# A nanobody against the helical face of a needle protein co-chaperone

A helical surface that mixes greasy side chains with charged ones poses a double problem: a binder must cover the hydrophobic parts without stranding charges away from water. Here that surface belonged to an EscE/YscE/SsaE family type III secretion system needle protein co-chaperone, and the binder was a nanobody.

Target sequence: MPQSPRELLEEELKSVVRDIQAIEDQIANDPPDTTGELLRMREIQRTYRGIAASIKQAIALEDSRSIA

Starting nanobody: EVQLVESGGGLVQPGGSLTLSCAASGSTISSYVMAWYRQAPGKKRELVAGILSAGFAFYMDSVKGRFTISRDNAKNSVYLQMNSLRAEDTAVYYCAAIRARGGIADYWGQGTLVTVSS

In silico complex, binder last:
Amino acid sequence: MPQSPRELLEEELKSVVRDIQAIEDQIANDPPDTTGELLRMREIQRTYRGIAASIKQAIALEDSRSIA
Amino acid sequence: EVQLVESGGGLVQPGGSLTLSCAASGSTISSYVMAWYRQAPGKKRELVAGILSAGFAFYMDSVKGRFTISRDNAKNSVYLQMNSLRAEDTAVYYCAAIRARGGIADYWGQGTLVTVSS
């Protein structure tokens, strides 16, 4: 059975949350040698957090359509 | 390991359109988050839009409704359709391939210049 649009978005969100955690774990356990590398990793982390926010908005829209 | 080459930049009038392309080689991009960033003179590089490996696209507020990102894994390429261009969209645009799991990896192209001017 194909997944619903909401189920697909939830799976994507879980995957992105795991990615965010993986970045945090790497910074904590194997921090970069330079400030420039740290800033780049923080930029990537901010990007993934923005992705998570966008998926949450898409889920909210799906929930709104289902109620209406 | 992943080499990215942007193309499609140029001079365009306000309100005009451009399509940027990002061709990848060295490895397939199917498992990467692909993103476009831009850097205007004297400013920090900023995220513009991105697309997950599964195809979910996201956009920063400044470009929502005007820009569309897409990926074609069979052609190992990513595109950015830019419509209703404004002077503030003037920047060098960079394509990036990003993987967080299995060790952080990020690859960047050389950039393509987009100038929006009368």
């Amino acid at each position: 059975m194909p997944q619903s649009p909401r189920e697909l978005l939830e799976e994507e969100l879980k995957s992105v949350v795991r990615d965010i955690q993986a970045i945090e774990d790497q910074i904590a356990n194997d921090p970069p040698d330079t400030t420039g590398e740290l800033l780049r990793m923080r930029e990537i982390q901010r990007t993934y957090r923005g992705i998570a926010a966008s998926i949450k908005q898409a889920i909210a829209l799906e929930d709104s359509r289902s109620i209406a | 390991e992943v080499q990215l080459v942007e193309s499609g930049g140029g001079l365009v009038q306000p309100g005009g359109s451009l399509t940027l392309s990002c061709a990848a080689s060295g490895s397939t991009i199917s498992s990467y988050v692909m993103a476009w960033y831009r850097q205007a003179p004297g400013k920090k590089r900023e995220l513009v839009a991105g697309i997950l490996s599964a195809g979910f696209a996201f956009y920063m507020d400044s470009v929502k409704g005007r820009f569309t990102i897409s990926r074609d894994n069979a052609k190992n390429s990513v595109y950015l359709q830019m419509n209703s261009l404004r002077a503030e969209d003037t920047a060098v645009y960079y394509c990036a391939a990003i993987r967080a799991r299995g060790g952080i990896a990020d690859y960047w192209g050389q950039g393509t210049l987009v100038t929006v001017s009368s």

All structures were computed, and every change in binding reflects a model's assessment of the interface rather than a measurement. Numbering runs sequentially along each chain, not by an antibody scheme. Mutations were always in the binder, and each step began from the best design so far, called the parent sequence.

## Step 1

The mutation was I to L at position 98, in CDR3, where isoleucine lay against target I44 and Y48. The variant was predicted to outperform the parent sequence and replaced it. Leucine touched target T47 instead. Moving the branch point away from the backbone may have eased the fit.

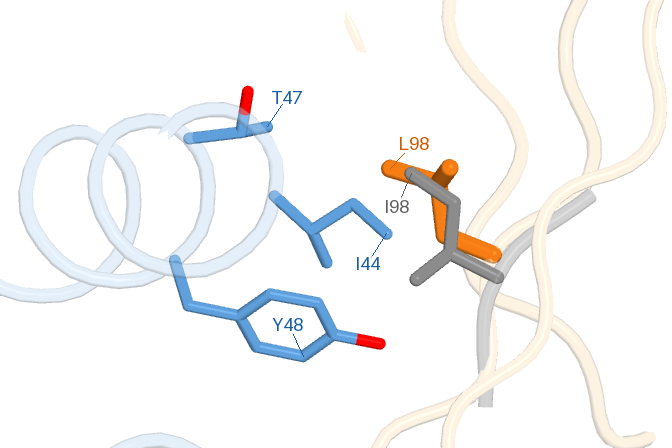
I to L at position 98, with the old side chain gray, the new one orange, and target I44, T47 and Y48 blue. Dashes in these pictures mark polar contacts in a single prediction; the text follows the consensus of the predictions, so the two can differ.

## Step 2

This step combined A to S at position 54 in CDR2 with I to V at position 104 in CDR3. Alanine had grazed target E12, while isoleucine covered target I23, Q26 and M41. The variant was modelled to bind more strongly, and both mutations were kept. Serine hydrogen-bonded to target E12, and valine preserved the packing, with a backbone hydrogen bond to target Q26 also seen in the starting design. Either mutation could explain the gain.

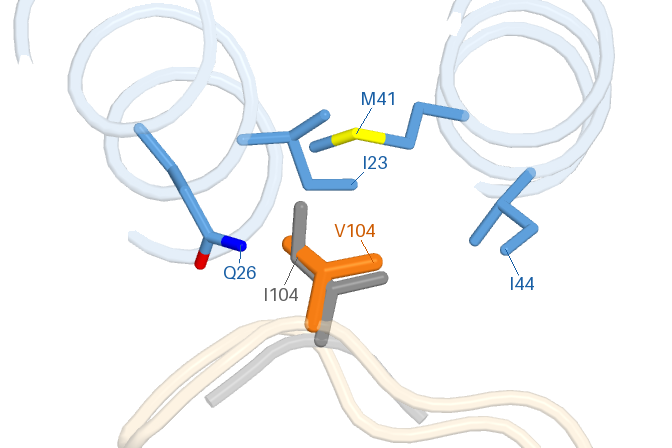
I to V at position 104, beside target I23, Q26, M41 and I44.

## Step 3

The mutations were S to A at position 54, F to S at position 56 and A to V at position 100. Serine had bonded to target E12, the CDR2 phenylalanine covered target L9, S54 and I55, and the CDR3 alanine nestled against target D19, I23 and Y48. Together they greatly hindered predicted binding and were discarded.

Binder S56 took over the hydrogen bond to target E12, but the aromatic packing vanished. Valine kept alanine's neighbours, while binder R101 lost its bonds to target S15 and D19. Either loss could have mattered.

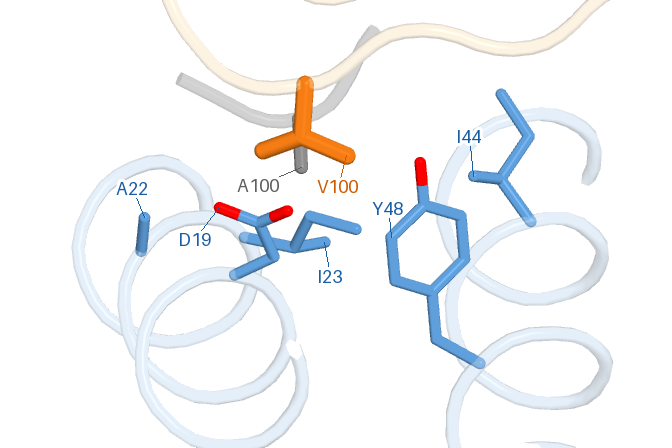
A to V at position 100, near target D19, I23 and Y48.

## Step 4

A to T at position 100 changed only the alanine facing target D19, I23 and Y48. The computed effect on binding was unfavorable, so alanine stayed. Threonine added a hydrogen bond to target D19, but binder L98 and R101 lost contact with target T47 and A22, respectively. The extra bulk probably disturbed the loop.

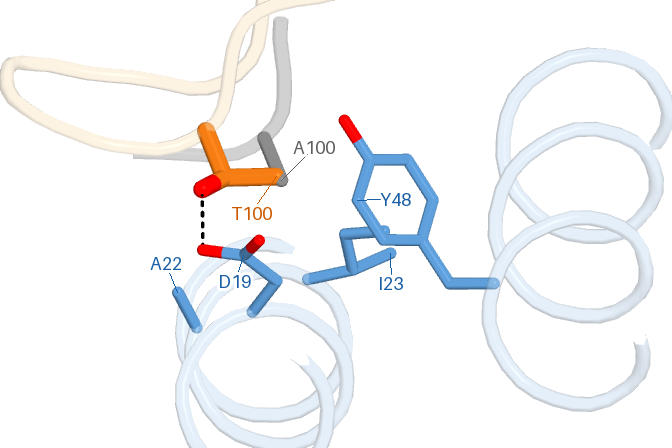
A to T at position 100, among target D19, A22, I23 and Y48.

## Step 5

R to W at position 101 replaced a CDR3 arginine that hydrogen-bonded to target S15 and formed a salt bridge with target D19, despite the nearby positive charge of target R18. Predicted affinity went down, and arginine was retained. Tryptophan only brushed target D19 and A22, suggesting that a large ring could not substitute for those polar bonds.

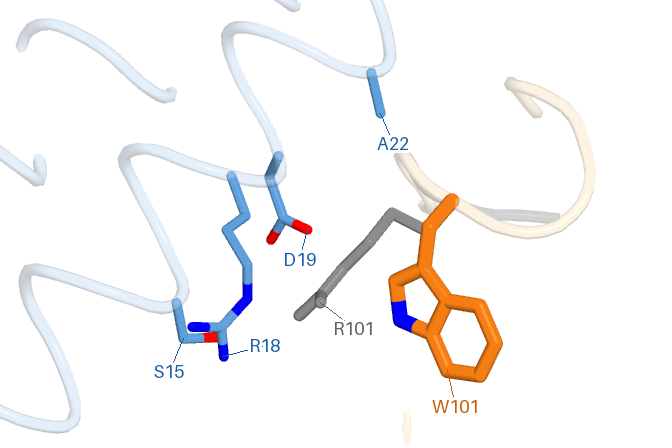
R to W at position 101, beside target S15, R18, D19 and A22.

## Step 6

D to L at position 106 replaced a CDR3 aspartate that paired with target R40 and touched target I44. Modelled binding fell far below that of the parent sequence, which stood. Leucine touched both residues but could not form a salt bridge, and the bridge between binder R45 and target E43 also disappeared. Charge pairing apparently mattered more here than added hydrophobic surface.

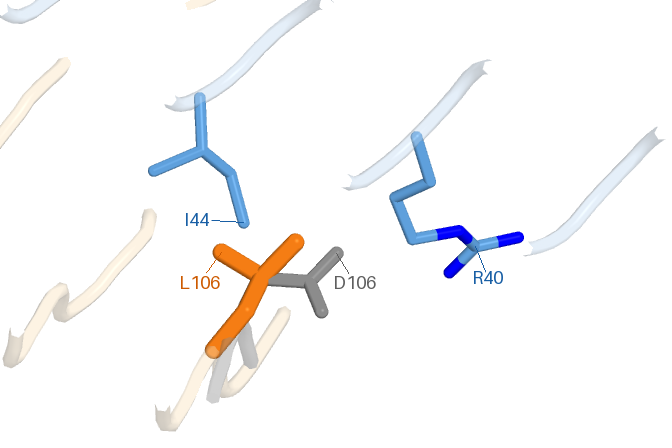
D to L at position 106, with target R40 and I44.

## Step 7

This step joined V to I at position 33, R to D at position 101 and G to H at position 103. The CDR1 valine had touched target Y48, arginine bonded to target S15 and D19, and glycine skimmed target Q26. The variant was predicted to underperform the parent sequence and was dropped. Isoleucine additionally reached target I51, and histidine added little. Aspartate lost arginine's bonds and put a negative charge near target D19, a plausible cause.

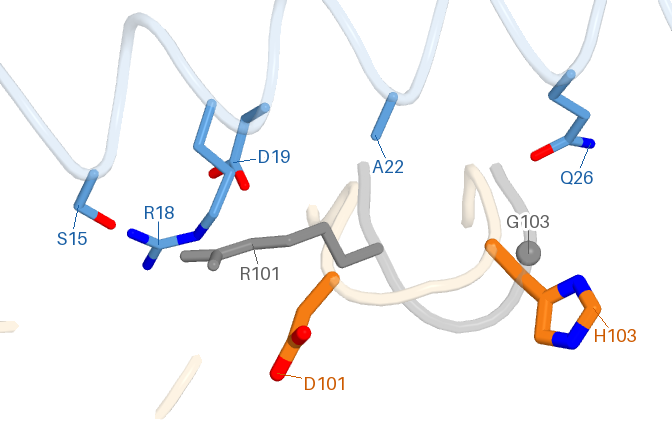
R to D at position 101 and G to H at position 103, near target S15, R18, D19 and Q26.

## Step 8

The mutations were T to S at position 28 in CDR1, plus S to P at position 53 and A to K at position 57 in CDR2. None of the old residues touched the target consistently. The variant was expected to bind more strongly and became the parent sequence. Lysine just reached target S54, binder R101 regained packing against target R18, and binder L98 left target T47. These contacts did not explain the gain, although proline might have stiffened CDR2.

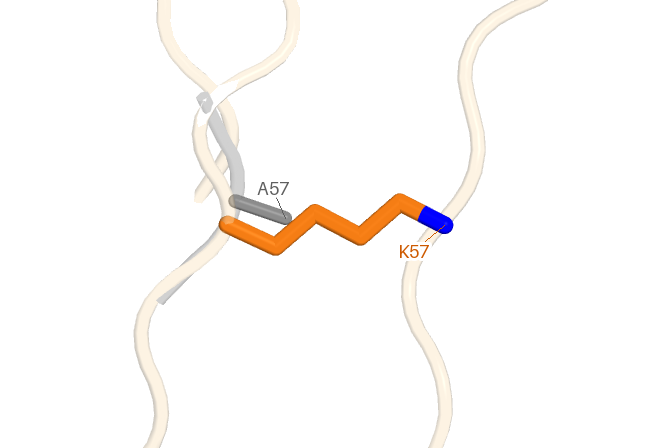
A to K at position 57, with no target residue near enough to draw.

## Step 9

V to S at position 104 altered the residue resting on target I23, Q26 and M41. It severely hindered predicted binding and was rejected. Serine held no lasting contact, and binder V33 and A100 both lost target Y48. The hydrophobic valine probably anchored the surrounding interface.

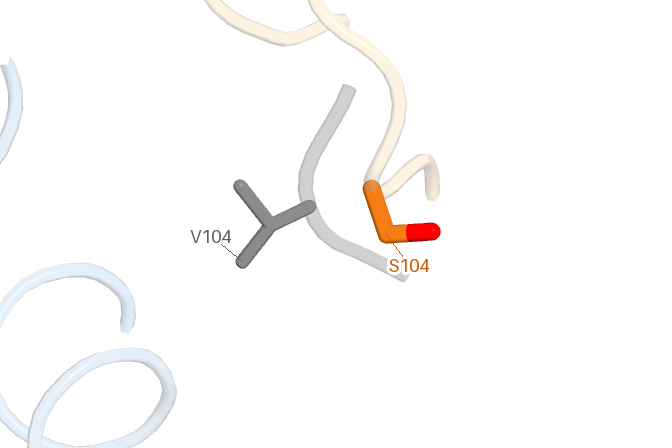
V to S at position 104, with the old binder laid onto the new pose and no target residue near enough to draw.

## Step 10

A to F at position 100 replaced the methyl group against target D19, I23 and Y48. The computed effect was strongly unfavorable, and alanine remained. Phenylalanine touched the same residues, but binder R101 lost its salt bridge to target D19, suggesting that the ring displaced its neighbour.

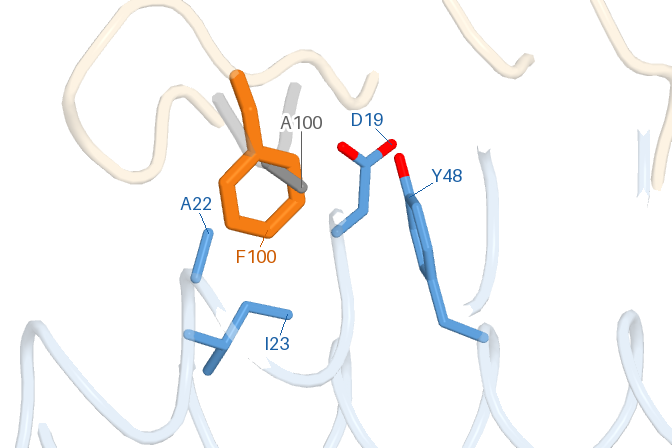
A to F at position 100, among target D19, A22, I23 and Y48.

## Step 11

F to Y at position 58 added a hydroxyl to the CDR2 ring lying on target T47 and I51. Predicted affinity stayed about the same, and the parent sequence was kept. Tyrosine contacted target G50, I51 and S54, so this surface seemed to accept either ring.

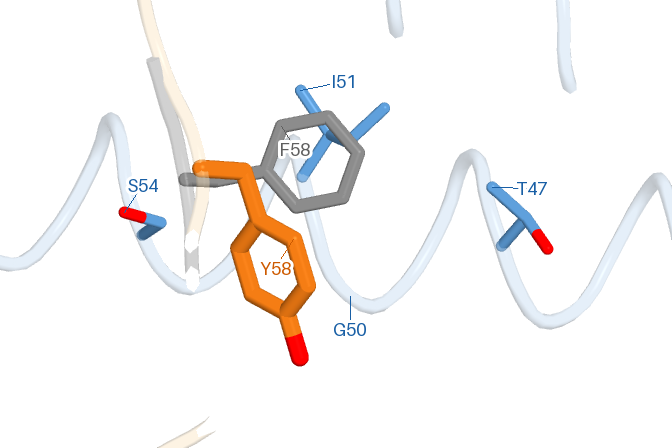
F to Y at position 58, beside target T47, G50, I51 and S54.

## Step 12

This step combined F to N at position 56, L to W at position 98 and R to M at position 99. Phenylalanine had covered target L9, S54, I55 and A58, leucine met target I44 and Y48, and arginine grazed target Y48. Modelled binding dropped sharply, and nothing was carried forward. The binder could not be placed reliably, so lost aromatic packing and crowding by tryptophan remained only guesses.

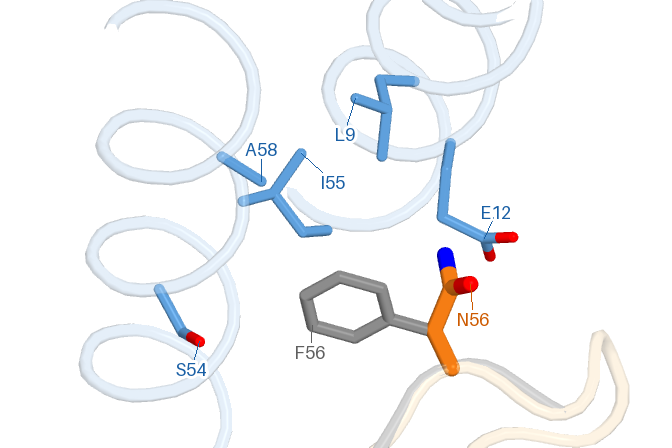
F to N at position 56, laid onto the parent's pose near target L9, S54, I55 and A58.

## Step 13

The CDR3 mutations were L to M at position 98, A to G at position 100 and D to L at position 106. Leucine and alanine had both touched target Y48, and aspartate paired with target R40. The variant was predicted to fall far short of the parent sequence and was discarded. Methionine added target T47, while glycine traded packing for a backbone hydrogen bond to target Y48. Losing the salt bridge, as in step 6, may have been sufficient.

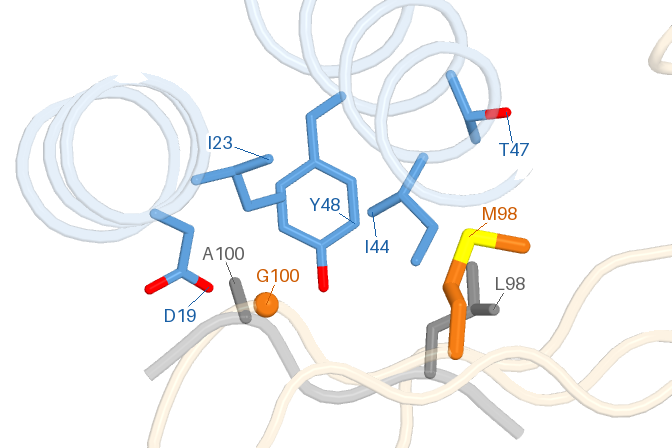
A to G at position 100 and L to M at position 98, near target D19, I23, I44, T47 and Y48.

## Step 14

F to E at position 58 and L to K at position 98 replaced a ring on target T47 and I51 and a leucine on target I44 and Y48. The variant was expected to bind far less strongly and was rejected. No reliable arrangement emerged, but burying charges against these largely hydrophobic patches would probably be costly.

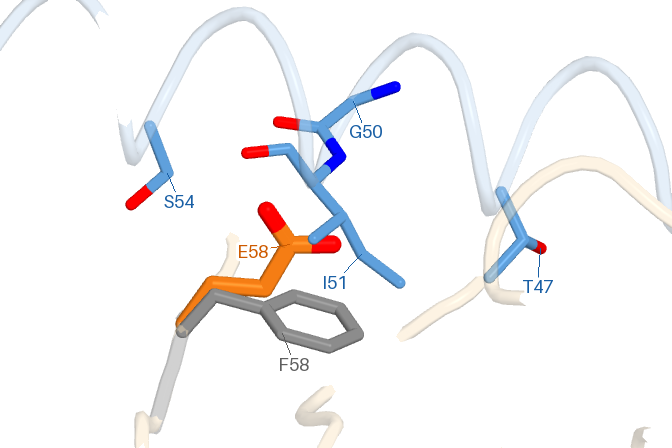
F to E at position 58, laid onto the parent's pose beside target T47, G50, I51 and S54.

## Step 15

The mutations were S to G at position 31, P to A at position 53 and L to I at position 98. Only leucine had steady partners, target I44 and Y48. The combination hindered predicted binding and was dropped. Isoleucine kept those partners, so contacts offered no explanation, though the result agreed with the preference for leucine in step 1.

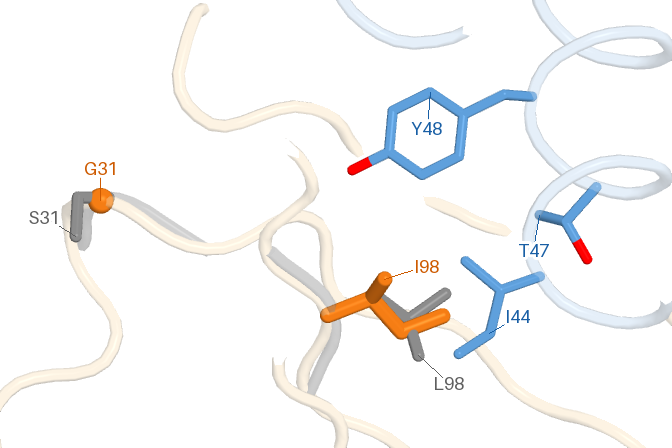
L to I at position 98 and S to G at position 31, with target I44, T47 and Y48.

## Step 16

F to V at position 56 accompanied R to N at position 99. The ring had spanned target L9, S54, I55 and A58, while arginine skimmed target Y48. The computed effect was very unfavorable, and neither was kept. Valine reached only target L8 and L9, and asparagine remained peripheral. Losing the ring's reach across the helices was the likelier cause.

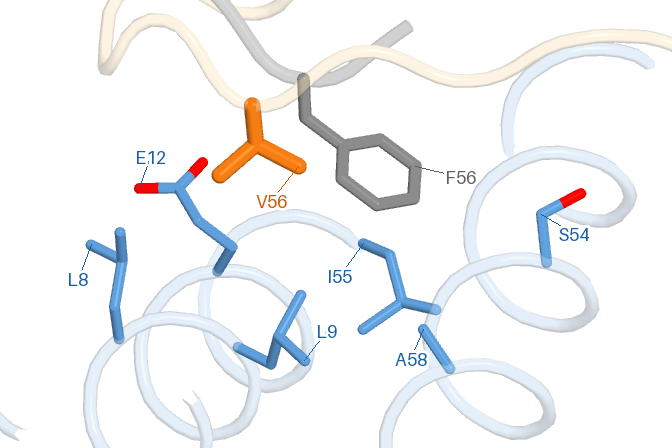
F to V at position 56, near target L8, L9, S54, I55 and A58.

## Step 17

A to W at position 100 replaced the alanine against target D19, I23 and Y48. Predicted affinity went down steeply, and the parent sequence stood. Tryptophan reached target A22 and Q26 but left target Y48, as did binder V33, and binder R101 lost its hydrogen bond to target S15. Bulk again appeared to disrupt neighbouring contacts.

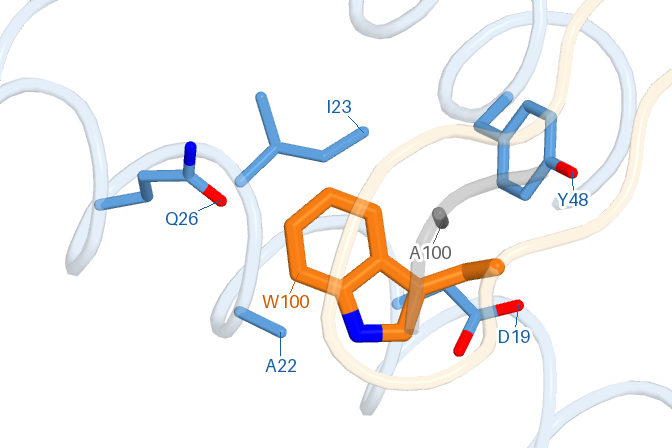
A to W at position 100, among target D19, A22, I23, Q26 and Y48.

## What this target wants

The best design came from step 8, included the mutations from steps 1 and 2, and was predicted to bind far better than the start.

Final sequence: EVQLVESGGGLVQPGGSLTLSCAASGSSISSYVMAWYRQAPGKKRELVAGILPSGFKFYMDSVKGRFTISRDNAKNSVYLQMNSLRAEDTAVYYCAALRARGGVADYWGQGTLVTVSS

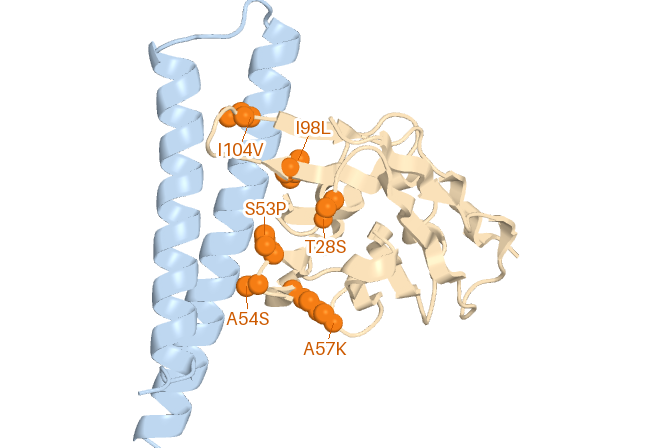
The final complex, with the target pale blue, the binder pale orange and side chains that differ from the start as orange spheres.

The predictions favored hydrophobic contacts of the proper size: leucine at binder position 98, valine at 104, either phenylalanine or tyrosine at 58, and probably phenylalanine at 56, which was never changed alone. Around these they favored matched polar partners, with binder R101 meeting target S15 and D19, binder D106 meeting target R40, and possibly binder S54 meeting target E12. In the binder's framework, Y37 and R45 bonded to target T47 and E43 but were never varied.

The predictions argued against anything larger than alanine at position 100, serine at 104, removing either CDR3 salt bridge, and placing charges together at 58 and 98.